Student: How does a small helical protein grip a surface where greasy side chains sit right beside charged ones? Oily groups want to be covered, while charged and polar groups want a partner. The target here is a transcriptional regulator, perhaps only one domain of it: MPKVAGGRGAGAESTPPKSAPAGLTAHGSAEGSPAPRRGAGELEAEVLGALWADGAPLTPTQLHGMLGGDLAYNTVHTILTRLREKGLVVRTTVGGHPAYAPAQGAAEWAATQMHAVLERGGDRTAILHQFVSSLSPADERALRAALSEDSPG
The binder we start from has 70 residues: SRRFSRRELEELLSEALARFGEVIAAPERYSPEEGLESYSETASLLFEAGDFEALARVGRAYLEFRRRRQ

Modelled complex:
Amino acid sequence: MPKVAGGRGAGAESTPPKSAPAGLTAHGSAEGSPAPRRGAGELEAEVLGALWADGAPLTPTQLHGMLGGDLAYNTVHTILTRLREKGLVVRTTVGGHPAYAPAQGAAEWAATQMHAVLERGGDRTAILHQFVSSLSPADERALRAALSEDSPG
Amino acid sequence: SRRFSRRELEELLSEALARFGEVIAAPERYSPEEGLESYSETASLLFEAGDFEALARVGRAYLEFRRRRQ
């Protein structure tokens, strides 16, 4: 969406408009603004960030405490169920209690996305050639090292 | 469908990361609610962008912010 402000400025220069839009003021209500609602997608991102940050499985109680705010306790379970259905987290047990961990580390997930792009692209060899030709020297060295790491079978 | 074009997402991320960085650098200056708000915004944008390495780093920084506040 273009952001055009047909301005009424008291400004001295003929610069872009400086006036606020007439129909919407930034603030004008008599009451304070309510906190923004956190949608399911936002909560999924928050949960994944917490899980990847710690590396150890986290219980729903721990996640609830980390996420703060007015988060309903049942919402954490709902989000974890959705993330499990998407294959992003796994359920395990710590000390006899259910706990959750990421199904893959962030790096492994990124690699999964790269594989998906190769599978969709059709000409795998051409895609790889373009990817390799744009590597930084550090990334090229890392790639070469990774390709050379073999164990005798 | 996505709400943001790639360019819009990059701009929002740049702004969110700058605000998040300010909160993390001086945790005693911000309330727990301000920290949560900054984390929630940044995490949501990183998830939409698919930058899960950055999401992990931001999550770790937020966890540290929570510890500093408690």
């Amino acid at each position: 969406m273009p952001k055009v402000a047909g301005g009424r400025g008291a400004g001295a220069e003929s610069t872009p408009p400086k006036s606020a839009p007439a129909g919407l003021t930034a603030h004008g209500s008599a009451e304070g603004s309510p906190a923004p609602r956190r949608g399911a997608g936002e909560l999924e991102a928050e949960v994944l960030g917490a899980l990847w940050a710690d590396g150890a499985p986290l219980t729903p109680t721990q996640l609830h405490g980390m996420l703060g705010g007015d988060l309903a306790y049942n919402t954490v379970h709902t989000i974890l169920t959705r993330l499990r259905e998407k294959g992003l987290v796994v359920r395990t047990t710590v000390g006899g209690h259910p706990a959750y961990a990421p199904a893959q580390g962030a790096a492994e997930w990124a690699a999964t996305q790269m594989h998906a792009v190769l599978e969709r692209g059709g000409d795998r060899t051409a895609i790889l050639h373009q990817f390799v030709s744009s590597l930084s020297p550090a990334d090229e060295r890392a790639l070469r090292a990774a390709l050379s790491e073999d164990s005798p079978g | 469908s996505r709400r943001f074009s790639r360019r819009e997402l990059e701009e929002l991320l740049s702004e969110a990361l700058a605000r998040f960085g300010e909160v993390i650098a001086a945790p005693e200056r911000y309330s727990p609610e301000e920290g949560l708000e900054s984390y929630s915004e940044t995490a949501s944008l990183l998830f939409e962008a698919g930058d899960f390495e950055a999401l992990a780093r931001v999550g770790r920084a937020y966890l540290e912010f929570r510890r500093r506040r408690q």

Tutor: On the target, W52, W109, L48 and M66 offer greasy surface, several alanines leave shallow spots, and E42, E44, E46 and K86 bring charge. The binder meets them with its second and third helices. Keep in mind that every structure and every binding outcome we discuss comes from a computer model's prediction, not from a measurement. A substitution joins the parent sequence only if the prediction improves.

Student: The first round is S40→T/E53→Y. On helix 2, S40 hydrogen-bonds to the target's E46; on helix 3, E53 lies against the target's A106 and A107. True or false: this pair boosts the binder's affinity for the target?

Tutor: False; predicted affinity drops sharply, and the model finds no placement it trusts. T40 keeps a hydroxyl, so the old contacts don't explain the loss. Added bulk at either position may be to blame, but the pair can't be separated.

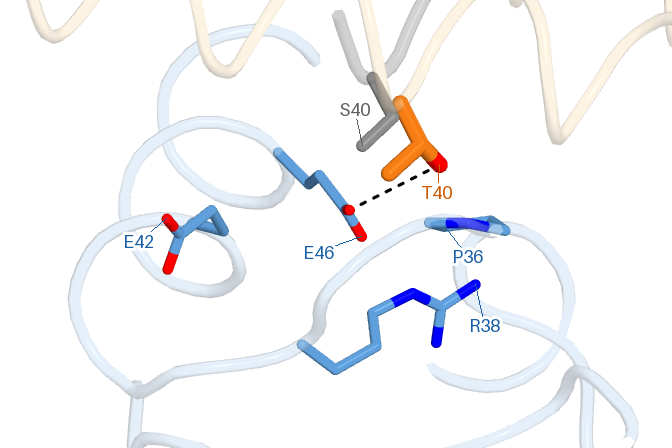
Close-up of S40→T near the target's R38, E42 and E46, with the old side chain gray, the new one orange and the target's residues blue. Only one of the repeated predictions is pictured each time, with dashes for its possible hydrogen bonds; the description keeps to bonds found in a majority of the models.

Student: Next is L55→I/G59→A, both on helix 3. L55 covers the target's G49 and W52, and G59 only grazes the target's G49 and A53. Would the pair disrupt binding?

Tutor: Yes, badly, according to the prediction, and again no reliable pose emerges. Leucine and isoleucine are equally greasy, so polarity isn't the issue. A59 adds bulk where the helix runs close to the target, which may cause crowding, though neither substitution is tested alone.

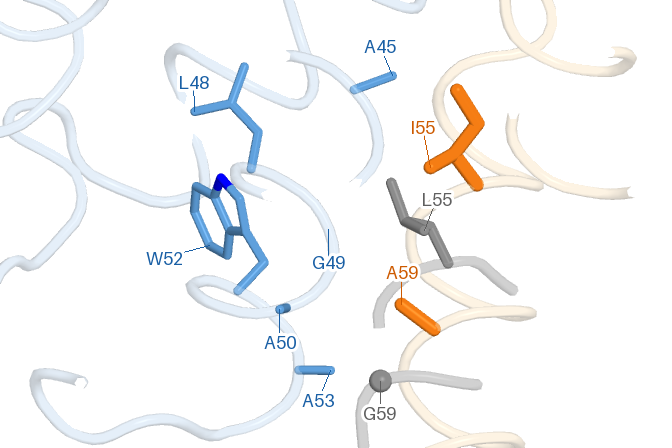
Close-up of L55→I and G59→A beside the target's G49, W52 and A53.

Student: Then A43→I/F52→W. A43, on helix 2, touches the target's A45, while F52, on helix 3, sits against the target's W52, A106 and W109. How would you describe the impact on binding?

Tutor: Strongly negative, most likely. The model can't settle the complex with confidence. Both new side chains are larger than the old ones, so a site already filled may have no room for them. Which one does the harm is unknown.

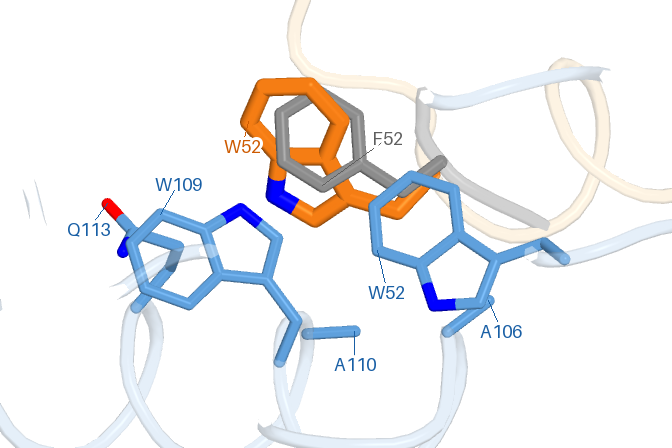
Close-up of F52→W, laid onto the earlier design's pose, near the target's W52, A106 and W109.

Student: Now a single substitution, Y39→F on helix 2. Y39 hydrogen-bonds to the target's backbone at E46 and A50, and also packs against E46. Does the variant still hold onto the target as well as before?

Tutor: No, it is predicted to hold on far less well, with no dependable pose. This one is informative, because phenylalanine differs from tyrosine only by the missing hydroxyl. Losing the hydrogen bonds to the target's backbone is the likely reason.

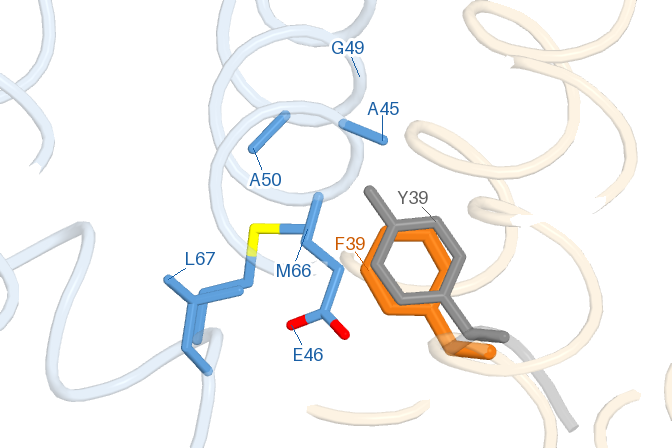
Close-up of Y39→F near the target's E46 and A50.

Student: The next round is F47→V/Y62→R. F47, on helix 2, covers the target's A45 and L48. Y62, on helix 3, hydrogen-bonds to the target's backbone at M66. True or false: affinity goes up?

Tutor: False; it is predicted to fall steeply, and the pose is lost. Valine is smaller than phenylalanine and probably covers less of that greasy patch. R62 could be just as responsible, since the two arrive together.

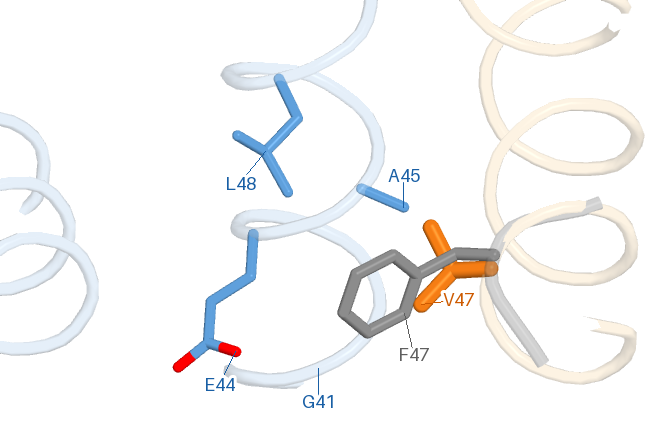
Close-up of F47→V, laid onto the earlier design's pose, near the target's A45 and L48.

Student: What about R66→K, on helix 3? R66 hydrogen-bonds to the target's backbone at G65 and M66 and rests on M66's side. Would swapping one positive residue for another disrupt binding?

Tutor: Yes, to a moderate degree, by the prediction. K66 still packs against the target's M66, but the hydrogen bonds to the backbone are gone. The charge is unchanged, so arginine's extra hydrogen-bonding capacity is probably what matters.

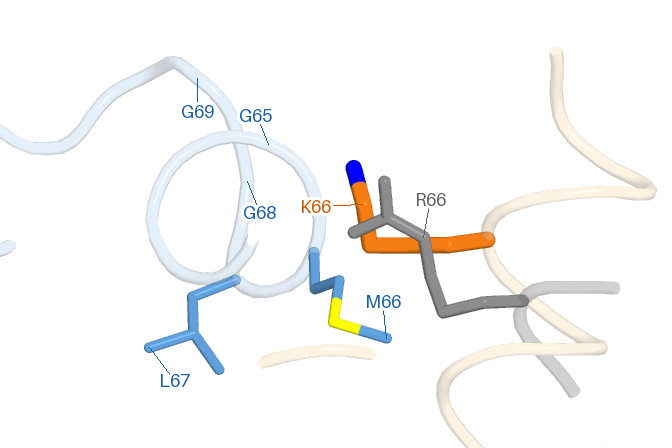
Close-up of R66→K near the target's G65 and M66.

Student: Back on helix 2, S44→D. S44 touches the target's E42. How would you describe the impact?

Tutor: Negative, most likely, though less severe than the worst rounds. The model gives no confident placement. D44 would bring a negative charge up to the target's negative E42, and repulsion is a reasonable inference.

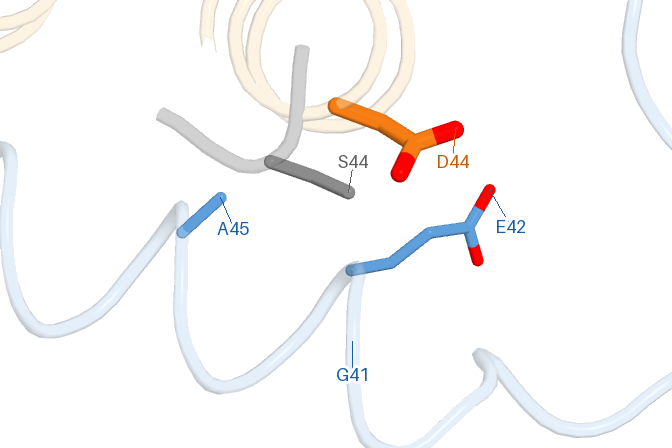
Close-up of S44→D near the target's G41, E42 and A45.

Student: The same position comes up again in E37→R/S44→Y. E37, also on helix 2, has no steady contact with the target. Does this variant hold on as well as before?

Tutor: Yes, and better, by the prediction, so both substitutions enter the parent sequence. Y44 now packs against the target's G41 and E42, the pose shifts, and the binder's F52 gains the target's A110. Tyrosine offers more surface than serine without aspartate's charge, which may be why it suits this spot. R37 still touches nothing steadily, but its share can't be ruled out.

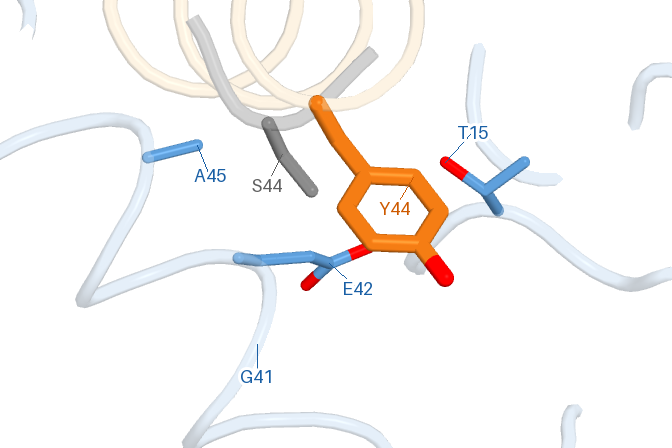
Close-up of S44→Y near the target's G41 and E42.

Student: With that new parent sequence, the round is E41→V/L63→A. E41, on helix 2, makes no steady contact; L63, on helix 3, packs against the target's M66. True or false: affinity rises?

Tutor: False; a large drop is predicted. A63 no longer reaches the target, the pose shifts, and F52 loses A110. Alanine is probably too small to cover M66, although E41→V might contribute too.

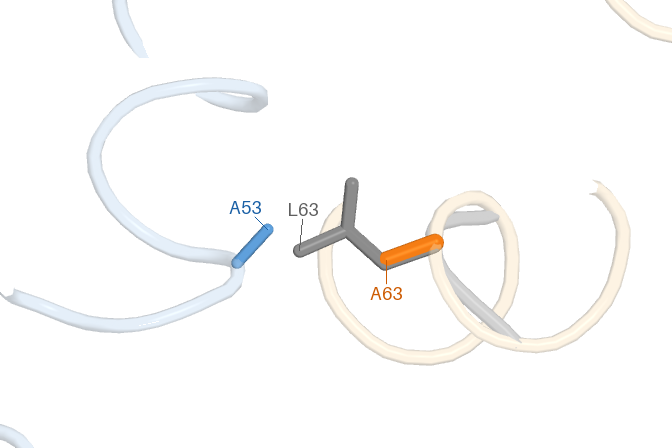
Close-up of L63→A, with the old binder laid onto the new pose, near the target's A53.

Student: Now F47→Y/E53→L. F47 still covers the target's A45 and L48, and E53 just brushes A106 and A107. Would this pair disrupt binding?

Tutor: No, it is predicted to strengthen it, and the pair is carried forward. Y47 keeps A45 and L48, adds the target's E44 and L88, and hydrogen-bonds to E44 and K86. L53 packs against A106 and W109. As the pose shifts, F52 gains L48 but gives up A110. A plausible reading is that each new side chain matches its surroundings: a ring with a hydroxyl among mixed neighbors, and a greasy chain against greasy ones. The credit stays shared.

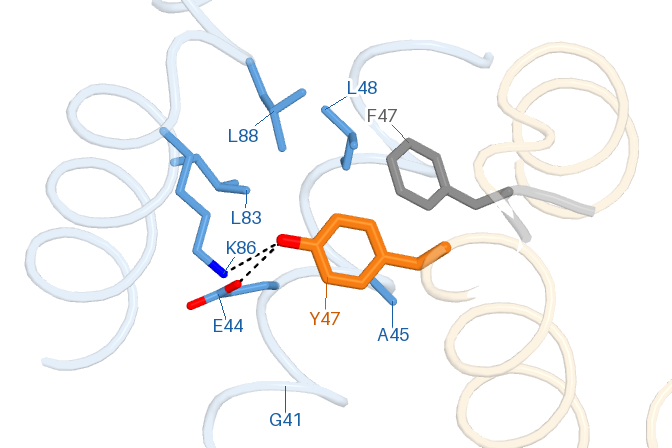
Close-up of F47→Y near the target's E44, L48, K86 and L88.

Student: From there, E34→Y/L53→M. E34, on helix 2, has no steady contact, and L53 lies on the target's A106 and W109. What is the likely impact?

Tutor: Negative, most likely, and of moderate size. M53 touches A106 and A107 but no longer W109, and F52 loses L48 as the pose shifts. Methionine is greasy too, so the weaker cover of W109 is a better guess than polarity. Y34 makes no steady contact, yet it isn't cleared.

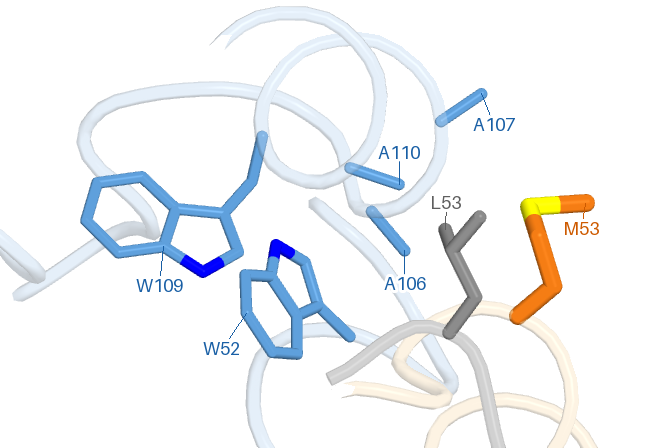
Close-up of L53→M near the target's A106, A107 and W109.

Student: Next is A56→R alone, on helix 3, where A56 packs against the target's W52. Does the variant hold on as well as the parent sequence?

Tutor: Yes, and better, the model predicts, so R56 is kept. It stays on W52 and also reaches the target's A106, with a small shift in pose. The longer side chain probably covers more surface, and since nothing else changes, the gain belongs to this substitution.

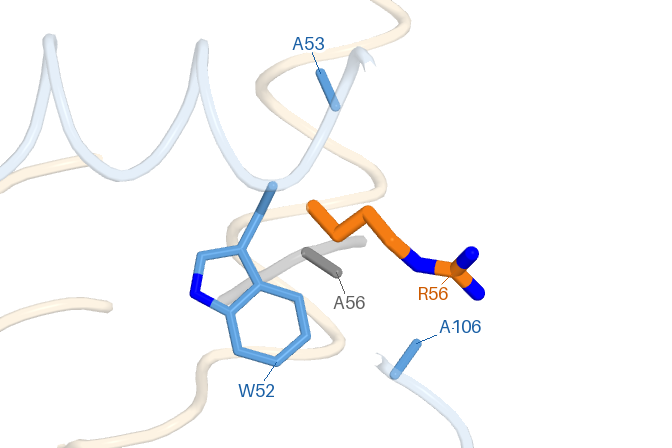
Close-up of A56→R near the target's W52 and A106.

Student: A43 and F52 return together as A43→R/F52→M. A43 touches the target's A45, and F52 now packs against the target's L48, W52, L88 and W109. True or false: affinity improves?

Tutor: False; it is predicted to fall a long way, with no pose to trust. R43 is bulky and charged where a small alanine sat, and M52 lacks an aromatic ring. Either could matter, and this round can't say which.

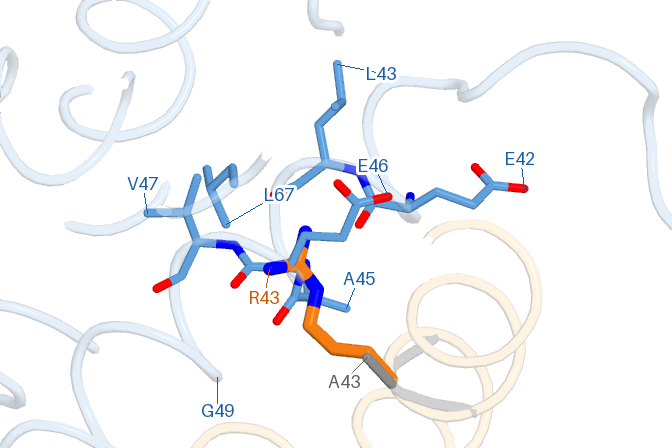
Close-up of A43→R, laid onto the earlier design's pose, near the target's A45, E46 and L67.

Student: Then R3→K/R60→N. R3, in a loop, has no steady contact. R60, on helix 3, packs against the target's A53 and hydrogen-bonds to its backbone. Would this disrupt binding?

Tutor: Yes, heavily, by the prediction. N60 still touches A53 but loses the hydrogen bond, probably because its side chain is shorter. The pose shifts as well: Y47 loses L83 and its hydrogen bond to K86, and R66 comes off M66. R3→K has no visible role, but it isn't tested alone.

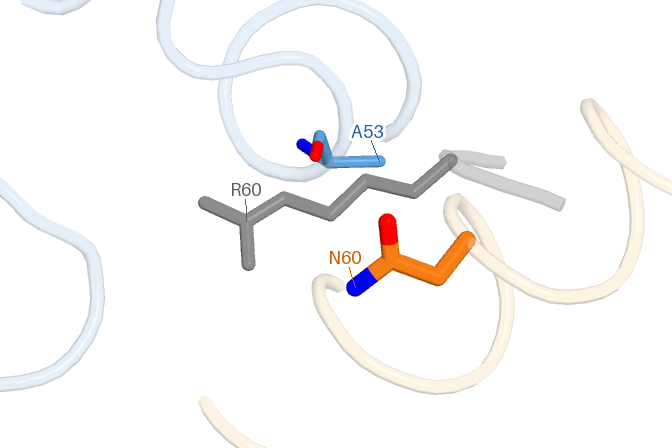
Close-up of R60→N near the target's A53.

Student: Y39→F reappears, now with F52→E. Y39 hydrogen-bonds to the target's backbone at E46, and F52 packs on the same four greasy residues as before. How would you describe the impact?

Tutor: Strongly negative, most likely, with no credible pose. Y39→F alone already has that effect on the starting sequence, so this round doesn't isolate F52→E. Still, a negative charge among L48, W52, L88 and W109 would be expected to fit poorly.

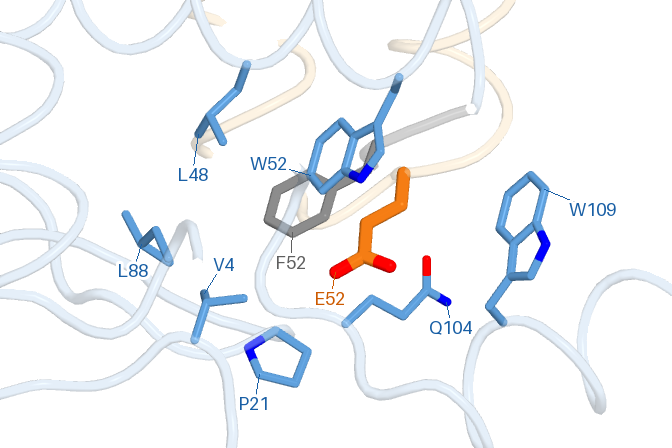
Close-up of F52→E near the target's L48, W52, L88 and W109.

Student: F52 changes once more, in L12→F/F52→I. L12, on helix 1, makes no steady contact. Does this variant hold on as well?

Tutor: No, it is predicted to hold on much less well. I52 keeps W52 and W109 but loses L48 and L88, and the shifted Y47 loses L83, L88 and its hydrogen bond to K86. Isoleucine is greasy but smaller and not aromatic, so it may simply cover too little. The part played by F12 is unclear.

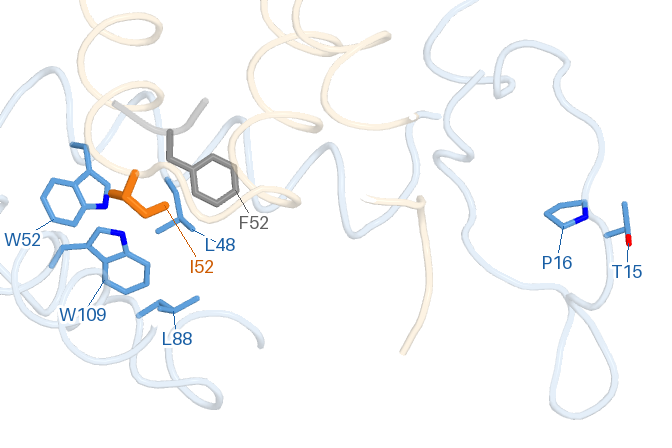
Close-up of F52→I near the target's L48, W52, L88 and W109.

Student: Away from the interface, R2→M changes a loop residue with no steady contact. True or false: it boosts affinity?

Tutor: False; affinity is predicted to stay about level. The pose moves a little, but M2 doesn't touch the target either, which fits the flat result. The parent sequence keeps R2.

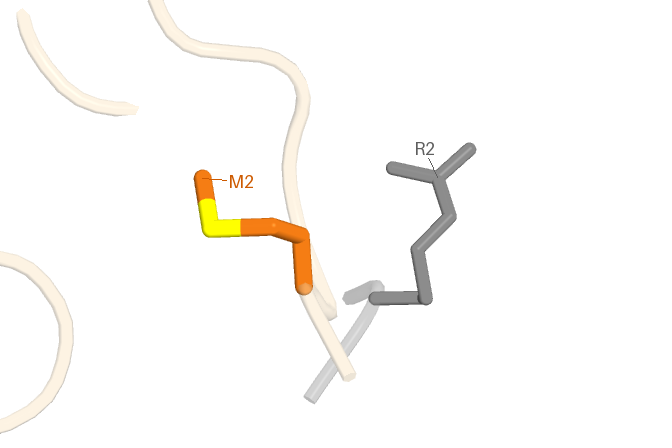
Close-up of R2→M, with the old binder laid onto the new pose and no target residue close enough to be drawn.

Student: And R2→E/E48→D? Neither R2 nor E48, which is on helix 2, touches the target steadily. Would the pair disrupt binding?

Tutor: Yes, severely, by the prediction, and no trustworthy pose remains. The contacts don't explain it. R2→M shows that arginine itself isn't needed at position 2, but that clears neither E2 nor D48.

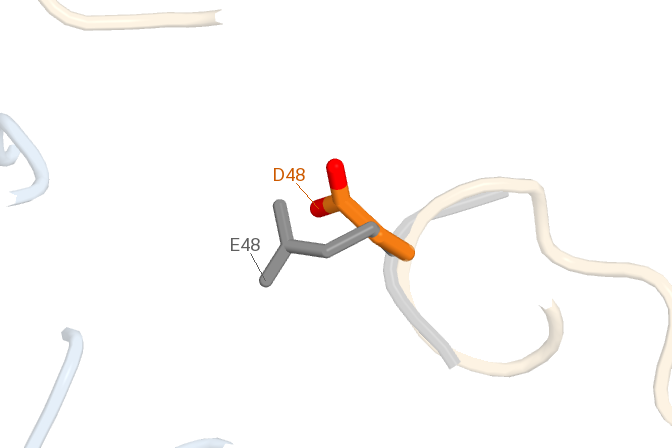
Close-up of E48→D, laid onto the earlier design's pose, with no target residue close enough to be drawn.

Student: So which sequence comes out best overall?

Tutor: The one carrying E37→R, S44→Y, F47→Y, E53→L and A56→R. It is predicted to bind far better than the starting sequence, with a confident modelled interface, though whether it really binds is unknown: SRRFSRRELEELLSEALARFGEVIAAPERYSPEEGLRSYSETAYLLYEAGDFLALRRVGRAYLEFRRRRQ

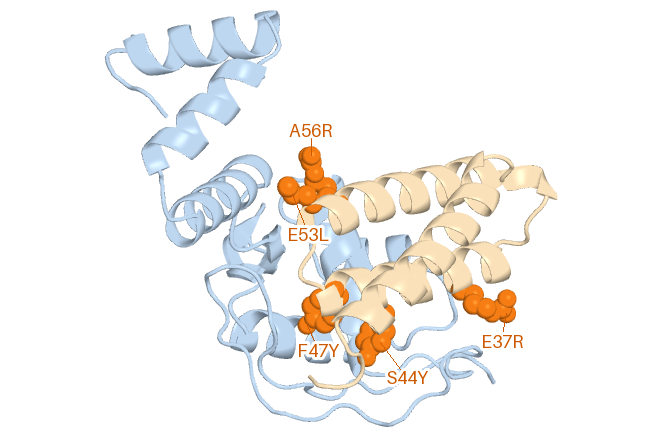
The whole final complex, with the target pale blue, the binder pale orange and the side chains that differ from the start shown as orange spheres.

Student: What does this target want from a binder, then?

Tutor: The predictions favor a greasy center with hydrogen bonds around it. At the center, position 52 wants phenylalanine against the target's L48, W52, L88 and W109. Tryptophan, methionine, glutamate and isoleucine all do worse there, though always alongside another substitution. Leucine suits position 53 near A106 and W109, and leucine at 55 and 63 looks worth keeping, with the same caution about paired changes.

Student: And the polar side?

Tutor: Y39 needs its hydroxyl for the target's backbone, which is among the clearest lessons because Y39→F is tested alone. R66 is similar: lysine keeps the charge but not the hydrogen bonds. R60 and Y62 also reach the backbone and seem best left alone, as does S40 beside E46, though their evidence comes from pairs. Tyrosine is favored at 44 and 47, where it can pack and, at 47, hydrogen-bond to E44 and K86. Arginine at 56 helps on its own by spanning W52 and A106.

Student: What should a designer avoid?

Tutor: Avoid an acid at position 44, facing the target's E42, and probably large side chains at 43, where both isoleucine and arginine accompany a loss. Don't trim the side chains that cover greasy surface. And don't assume that residues far from the target are free to change: R2→M is harmless in the predictions, but R2→E/E48→D is not, for reasons the contacts don't reveal.